User: The target is a DUF4387 domain-containing protein: MRLEDLCAVCRSKNAGPFLITLDMIFKDPAAYGVVAAGRLITRELVADRYRIPPDDVVAIEYIDGLNAVKASYKRRVPAGSPGDPDCYGMNQEAPLLDISFPAELFNR

The starting binder is a nanobody, numbered sequentially along its chain: DVQLQESGGGLVQAGGSLRLSCAASGSISSFLLMGWWRQAPGKEREFVARITSSGSIRLADSVKGRFTISIDSAENTLALQMNRLKPEDTAVYYCFAQSSSFYWGQGTQVTVSS

Predicted starting complex, target first:
Amino acid sequence: MRLEDLCAVCRSKNAGPFLITLDMIFKDPAAYGVVAAGRLITRELVADRYRIPPDDVVAIEYIDGLNAVKASYKRRVPAGSPGDPDCYGMNQEAPLLDISFPAELFNR
Amino acid sequence: DVQLQESGGGLVQAGGSLRLSCAASGSISSFLLMGWWRQAPGKEREFVARITSSGSIRLADSVKGRFTISIDSAENTLALQMNRLKPEDTAVYYCFAQSSSFYWGQGTQVTVSS
């Protein structure tokens, strides 16, 4: 099952000029519970998908009350600089959308 | 093409110990995450433990203080040491690994009798 299909919201935004924040809000509390139980969205996974060092993934937060995972990582190019393809940090979620989990985790 | 093979399951009395191993066909250091899930009869698969390539460990609350997860680089295996086993630990235990894709082992039966 793809992360895109598990989430009601999967989006990015700037957190200041040097960080991107990724919000992954799950449709189904049970699916969030599975992913959260294992902390399956990891620093290493985000770093691999974005092709950045793991140390540049500065936070991953699991927010049980919201069925959400929040990841923050360092931008390669500061927001609004000449090399910035997205100065507002929108549309940075694409590398996450293809992440998939085995269906066996979510089926009874 | 990755294959995972579990071993070390069996029958044990309550209070006993077992050590599960998971061998990978490729280098175990290539995974971002490895772990163990279990499934008891009539229940959903349940998270047990996982370890990341950087050594970050997560254990389910039900096994904290009793189970230990580790990687043996020399043997190219993932291990789960299970101590003070209880009847409710009875399940098929599945090795799990993530790289660009997610991989399951075939499972090994653990049965804890009273």

Model: Every structure and effect on binding here is a computational prediction, not a measurement.

User: Round 1 is Arg50Gly + Arg58Ser. Binder Arg50 hydrogen-bonds to the backbone of target Gly38 and Arg39, and Arg58 rests against both. Does the pair improve predicted binding?

Model: No, it's roughly neutral, so the start remains the running best. Gly50 loses contact and Ser58 only grazes target Arg39, while binder Trp37 gains target Gly38. Less positive charge near Arg39 may offset the lost bonds.

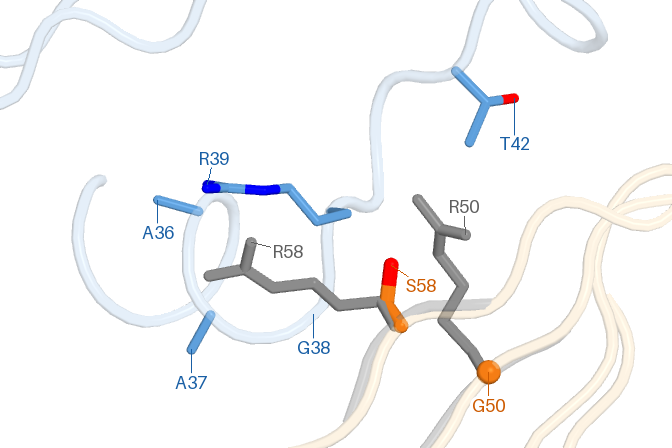
Arg50Gly + Arg58Ser near target Gly38 and Arg39, with old side chains gray, new ones orange and target residues blue. Only one of the repeated predictions is pictured each time, with dashes for its possible hydrogen bonds; the text goes by what most predictions agree on, which may be fewer bonds.

User: Round 2 is Leu32Ser + Arg50Lys + Phe102Tyr. Leu32 touches target Leu45 and Asp48, Arg50 makes those backbone bonds, and Phe102 covers target Ser100, Phe101 and Pro102. Will the modelled binder engage more strongly?

Model: No, far less strongly. No reliable pose emerges, so the contacts cannot show which replacement is responsible.

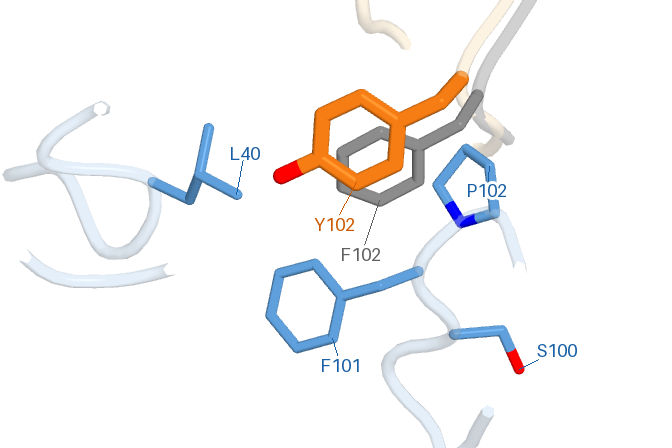
Phe102Tyr beside target Ser100, Phe101 and Pro102.

User: Round 3 is Leu32Ile + Arg58Lys, where Leu32 meets target Leu45 and Asp48, and Arg58 meets target Gly38 and Arg39. Claim: this variant and the running best bind about equally. True or false?

Model: False; the variant is predicted to bind worse. Ile32 adds target Glu44, but Lys58 loses Gly38 while staying positive beside Arg39, and binder Phe102 loses target Ser100. The losses may outweigh the gain.

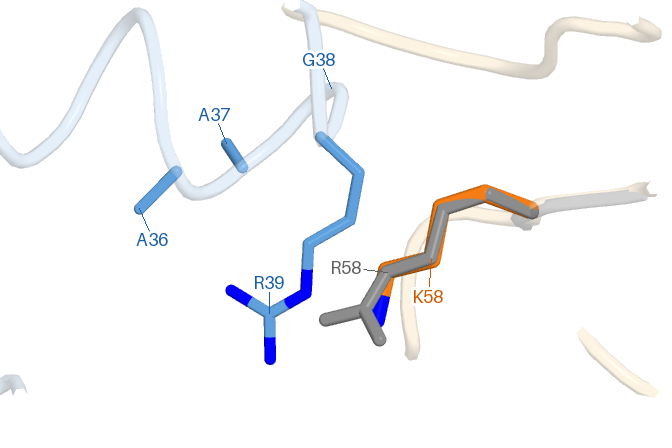
Arg58Lys beside target Gly38 and Arg39.

User: Round 4 is Gln98Met, in CDR3, where Gln98 leans on target Leu45. Does it improve binding?

Model: No, it makes predicted binding worse. Met98 still touches Leu45, and binder Phe102 loses target Ser100. These small changes don't clearly explain the drop.

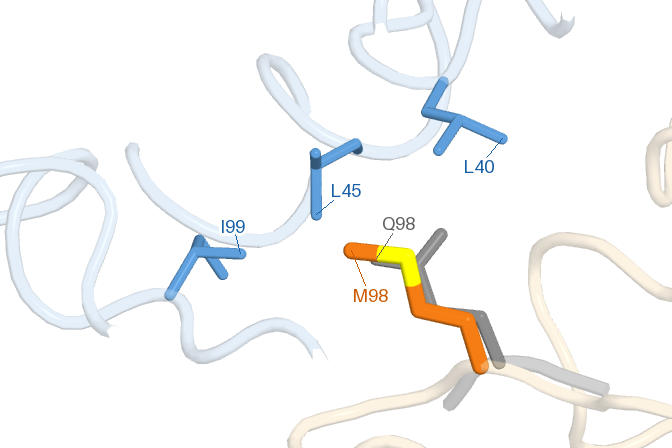
Gln98Met among target Leu40, Leu45 and Ile99.

User: Round 5 is Ser53Ile, in CDR2, where Ser53 just brushes target Glu44. Will it let the binder engage more strongly?

Model: No, about as strongly in the prediction, and it isn't kept. Ile53 settles against Glu44, but a hydrophobic group probably gains little beside a charged one.

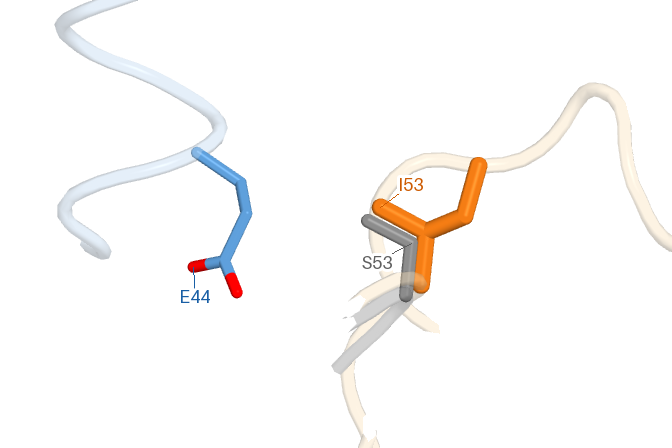
Ser53Ile next to target Glu44.

User: Round 6 is Gln98Ala, again changing the glutamine against target Leu45. Claim: predicted binding stays about equal. True or false?

Model: False; it is far worse. Ala98 seems too short to hold any contact. Binder Arg50 loses its bond to target Arg39 and binder Phe102 loses target Ser100, although binder Glu44 gains target Asn107.

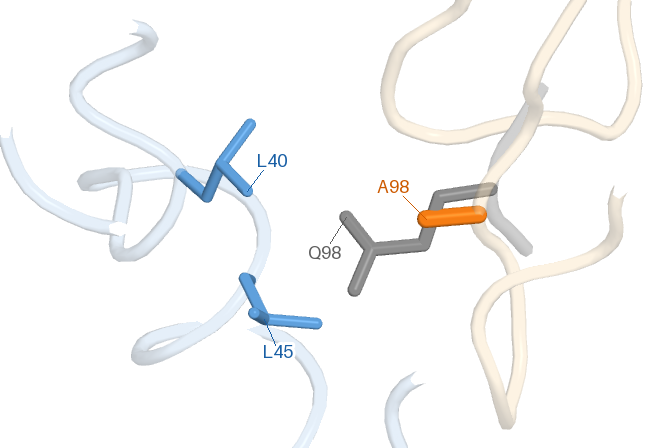
Gln98Ala near target Leu40 and Leu45.

User: Round 7 is Leu33Met + Phe102Trp. Leu33 skims target Leu40 and Thr42, and Phe102 lies on target Ser100, Phe101 and Pro102. Does the pair improve binding?

Model: Yes, predicted binding improves, making this the running best. Both new residues press against target Leu40. Trp102 also keeps Phe101 and Pro102 and hydrogen-bonds to the backbone of target Ser100. Flexible methionine and the larger ring probably cover this hydrophobic patch better, though their contributions can't be separated.

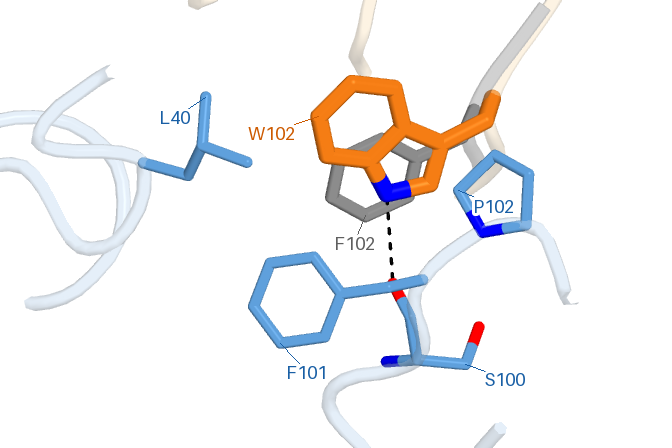
Phe102Trp with target Leu40, Ser100, Phe101 and Pro102.

User: Round 8 is Arg58Tyr + Gln98Met + Trp102Phe. Arg58 touches target Gly38 and Arg39 and now bonds to Ala37's backbone, Gln98 grazes target Leu45, and Trp102 sits as just described. Will the binder engage more strongly?

Model: No, it is expected to bind about as strongly, so the running best stands. Tyr58 keeps Gly38 and Arg39 without the bond, Met98 meets Leu45, and binder Ser54 nestles against target Glu44. Phe102 gives up target Leu40 and the Ser100 bond. Gains and losses may cancel.

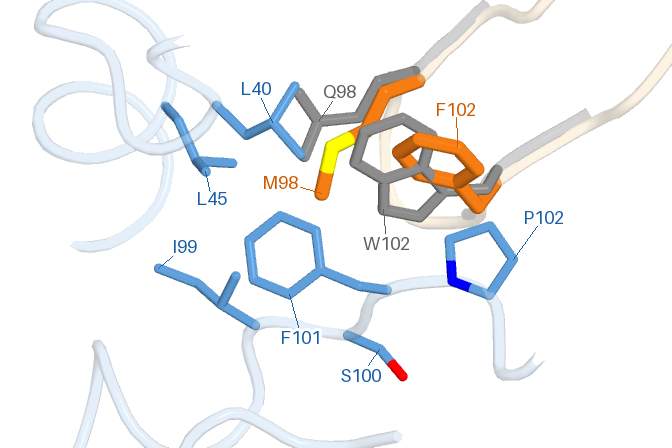
Gln98Met + Trp102Phe near target Leu40, Leu45, Phe101 and Pro102.

User: Round 9 is Arg58Trp alone, replacing that arginine beside target Ala37, Gly38 and Arg39. Does it improve predicted binding?

Model: Yes, and it joins the running best. Trp58 preserves both the packing and the Ala37 backbone bond. Its ring offers a broad surface and a hydrogen-bond donor without charge, which likely relieves repulsion from target Arg39.

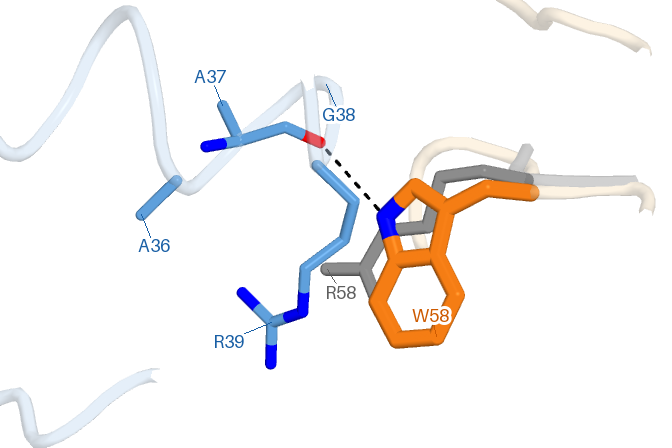
Arg58Trp beside target Ala37, Gly38 and Arg39.

User: Round 10 is Ser101Glu, at a CDR3 serine with no lasting target contact. Claim: the variant and the running best bind about equally. True or false?

Model: True, about equally as modelled, and serine stays. Glu101 finds no stable partner either, which probably explains why.

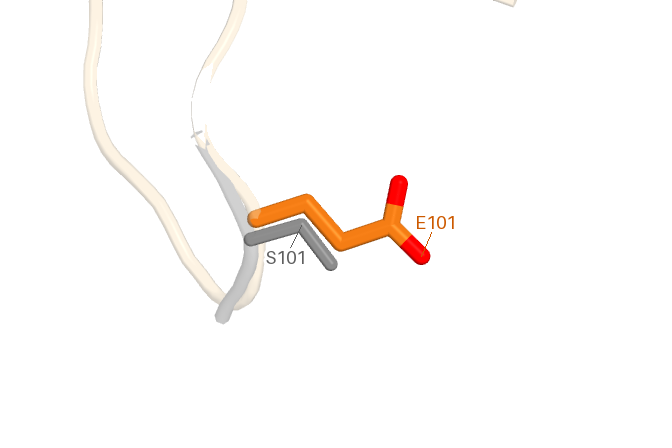
Ser101Glu, with no target residue near enough to draw.

User: Round 11 is Leu32Val + Gln98Met + Ser100Arg. Leu32 touches target Leu45 and Asp48, Gln98 touches Leu45, and binder Ser100 has no regular partner. Will the binder engage more strongly?

Model: Yes, more strongly by prediction, and all three carry forward. Val32 adds target Glu44, and Met98 adds target Phe101. Arg100 forms a salt bridge with target Asp98, and its backbone bonds to target Arg49 despite their like charges. Binder Ser99's backbone also bonds to Arg49, while Trp102 trades its target Ser100 bond for contact with target Leu105. Since Gln98Met alone hurt earlier, either its surroundings now suit it or the other replacements outweigh it.

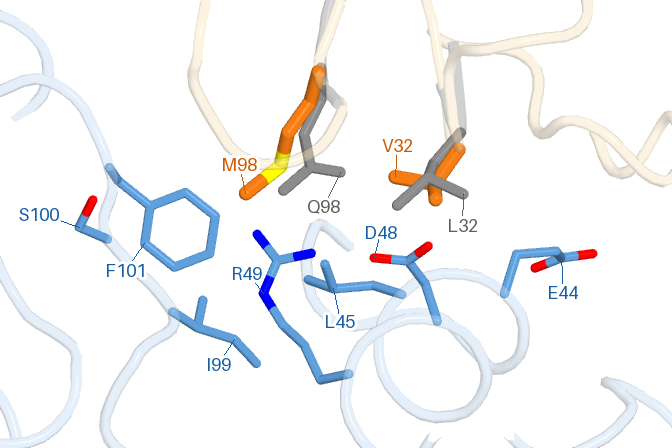
Leu32Val + Gln98Met among target Glu44, Leu45, Asp48 and Phe101.

User: Round 12 is Thr52Asn + Ser53Arg + Met98Ile. Thr52 touches target Thr42 and hydrogen-bonds to target Glu44, which Ser53 brushes. Met98 spans target Leu45 and Phe101. Does this improve binding?

Model: No, computed binding is far worse. Asn52 keeps the packing but loses the bond, Arg53 only skims target Asp48, and Ile98 hardly reaches target Leu45 and Arg49. Binder Arg100 loses its Arg49 bond, though Trp37 gains target Val34. The missing bonds and branched isoleucine's shorter reach may all contribute.

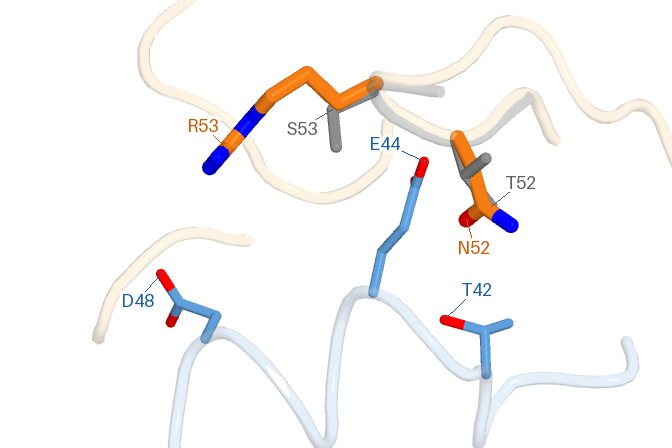
Thr52Asn + Ser53Arg near target Thr42, Glu44 and Asp48.

User: Round 13 is Ser54Pro + Arg100Trp. Ser54 hydrogen-bonds to target Glu44, and Arg100 holds target Asp98 and Arg49. Claim: binding stays about equal. True or false?

Model: False; the variant is predicted to bind far worse. Pro54 rests on Glu44 and Trp100 on Arg49, but the hydrogen bonds and salt bridge vanish. Packing apparently cannot substitute for these polar links.

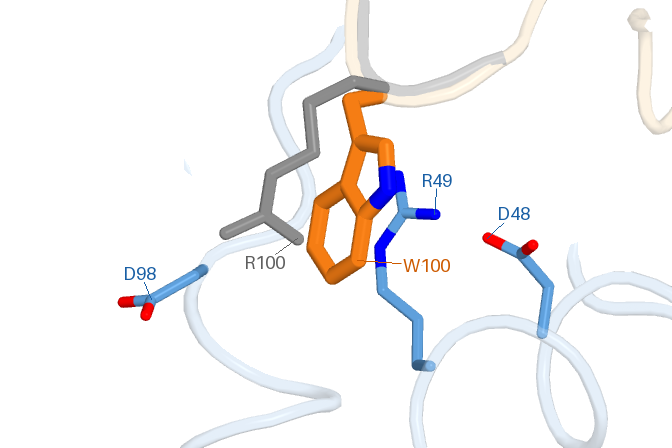
Arg100Trp beside target Asp48, Arg49 and Asp98.

User: Round 14 is Arg50Gly alone, removing the side chain bonded to the backbone of target Gly38 and Arg39. Will the modelled binder engage more strongly?

Model: No, far less strongly. Gly50 holds nothing, binder Met33 loses target Leu40, and binder Arg100 loses its bond to target Arg49. Arg50 appears to anchor this interface. In round 1, the accompanying Arg58Ser or the different surroundings may have masked its loss.

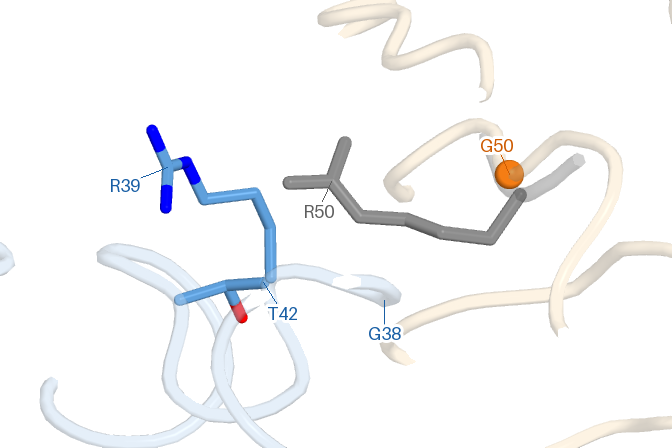
Arg50Gly near target Gly38, Arg39 and Thr42.

User: Round 15 is Ser53Thr + Met98Glu + Arg100Leu. On the target, Ser53 brushes Glu44, Met98 touches Leu45 and Phe101, and Arg100 holds Asp98 and Arg49. Does this improve binding?

Model: No, predicted binding worsens. Thr53 still brushes Glu44, Glu98 swaps hydrophobic packing for a salt bridge to Arg49, and Leu100 only grazes target Asp48 and Arg49. Binder Trp102 regains its target Ser100 bond, while binder Arg45 loses target Glu104. The new links probably don't repay the lost packing and Asp98 bridge.

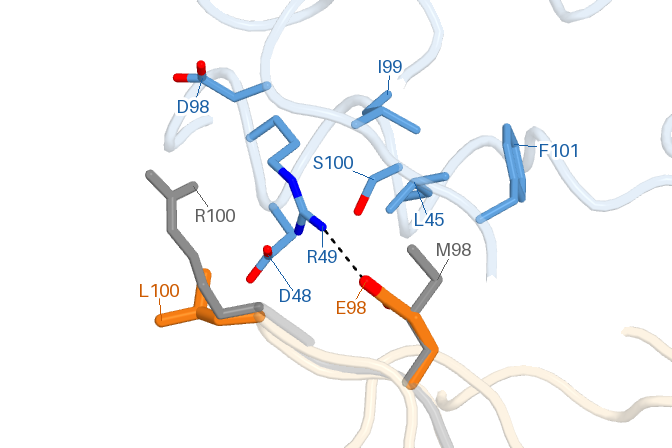
Met98Glu + Arg100Leu among target Leu45, Arg49, Asp98 and Phe101.

User: Round 16 is Val32Leu + Trp58Leu. Val32 touches target Glu44, Leu45 and Asp48, while Trp58 covers target Gly38 and Arg39 and bonds to Ala37. Claim: the variant matches the running best. True or false?

Model: False; it is expected to bind worse. Leu32 loses Glu44, and Leu58 keeps the packing but has no side-chain donor for Ala37. Binder Arg100 loses its target Arg49 bond, and Trp102 exchanges target Leu105 for the Ser100 bond. Either replacement could be responsible.

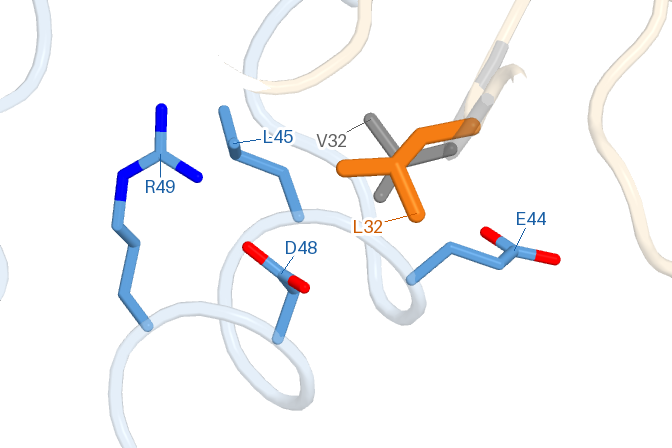
Val32Leu beside target Glu44, Leu45 and Asp48.

User: Which design is best overall, and what does this target want?

Model: The round 11 design, carrying Leu32Val + Leu33Met + Arg58Trp + Gln98Met + Ser100Arg + Phe102Trp, is predicted to bind far better than the start: DVQLQESGGGLVQAGGSLRLSCAASGSISSFVMMGWWRQAPGKEREFVARITSSGSIWLADSVKGRFTISIDSAENTLALQMNRLKPEDTAVYYCFAMSRSWYWGQGTQVTVSS

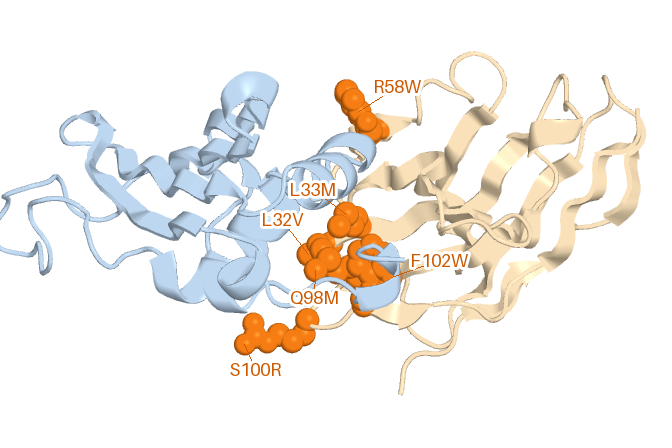
The whole final complex, with the target pale blue, the binder pale orange and side chains that differ from the start as orange spheres.

The predictions favor hydrophobic cover over target Leu40, Leu45, Phe101, Pro102 and Leu105. Binder Val32, Met33, Met98 and Trp102 supply it alongside framework Trp37 and Trp104, although those replacements succeed only as parts of combinations.

Around that patch, they favor specific polar partners: binder Arg50 for the backbone of target Gly38 and Arg39, an uncharged aromatic donor at binder 58 for target Ala37, small hydroxyl side chains at binder 52 and 54 for target Glu44, and binder Arg100 for target Asp98.

They disfavor removing binder Arg50 by itself, shrinking binder 98 to alanine, and combinations that sacrifice the links to target Glu44 or Asp98. The single replacements tried at binder 53 and 101 make little predicted difference.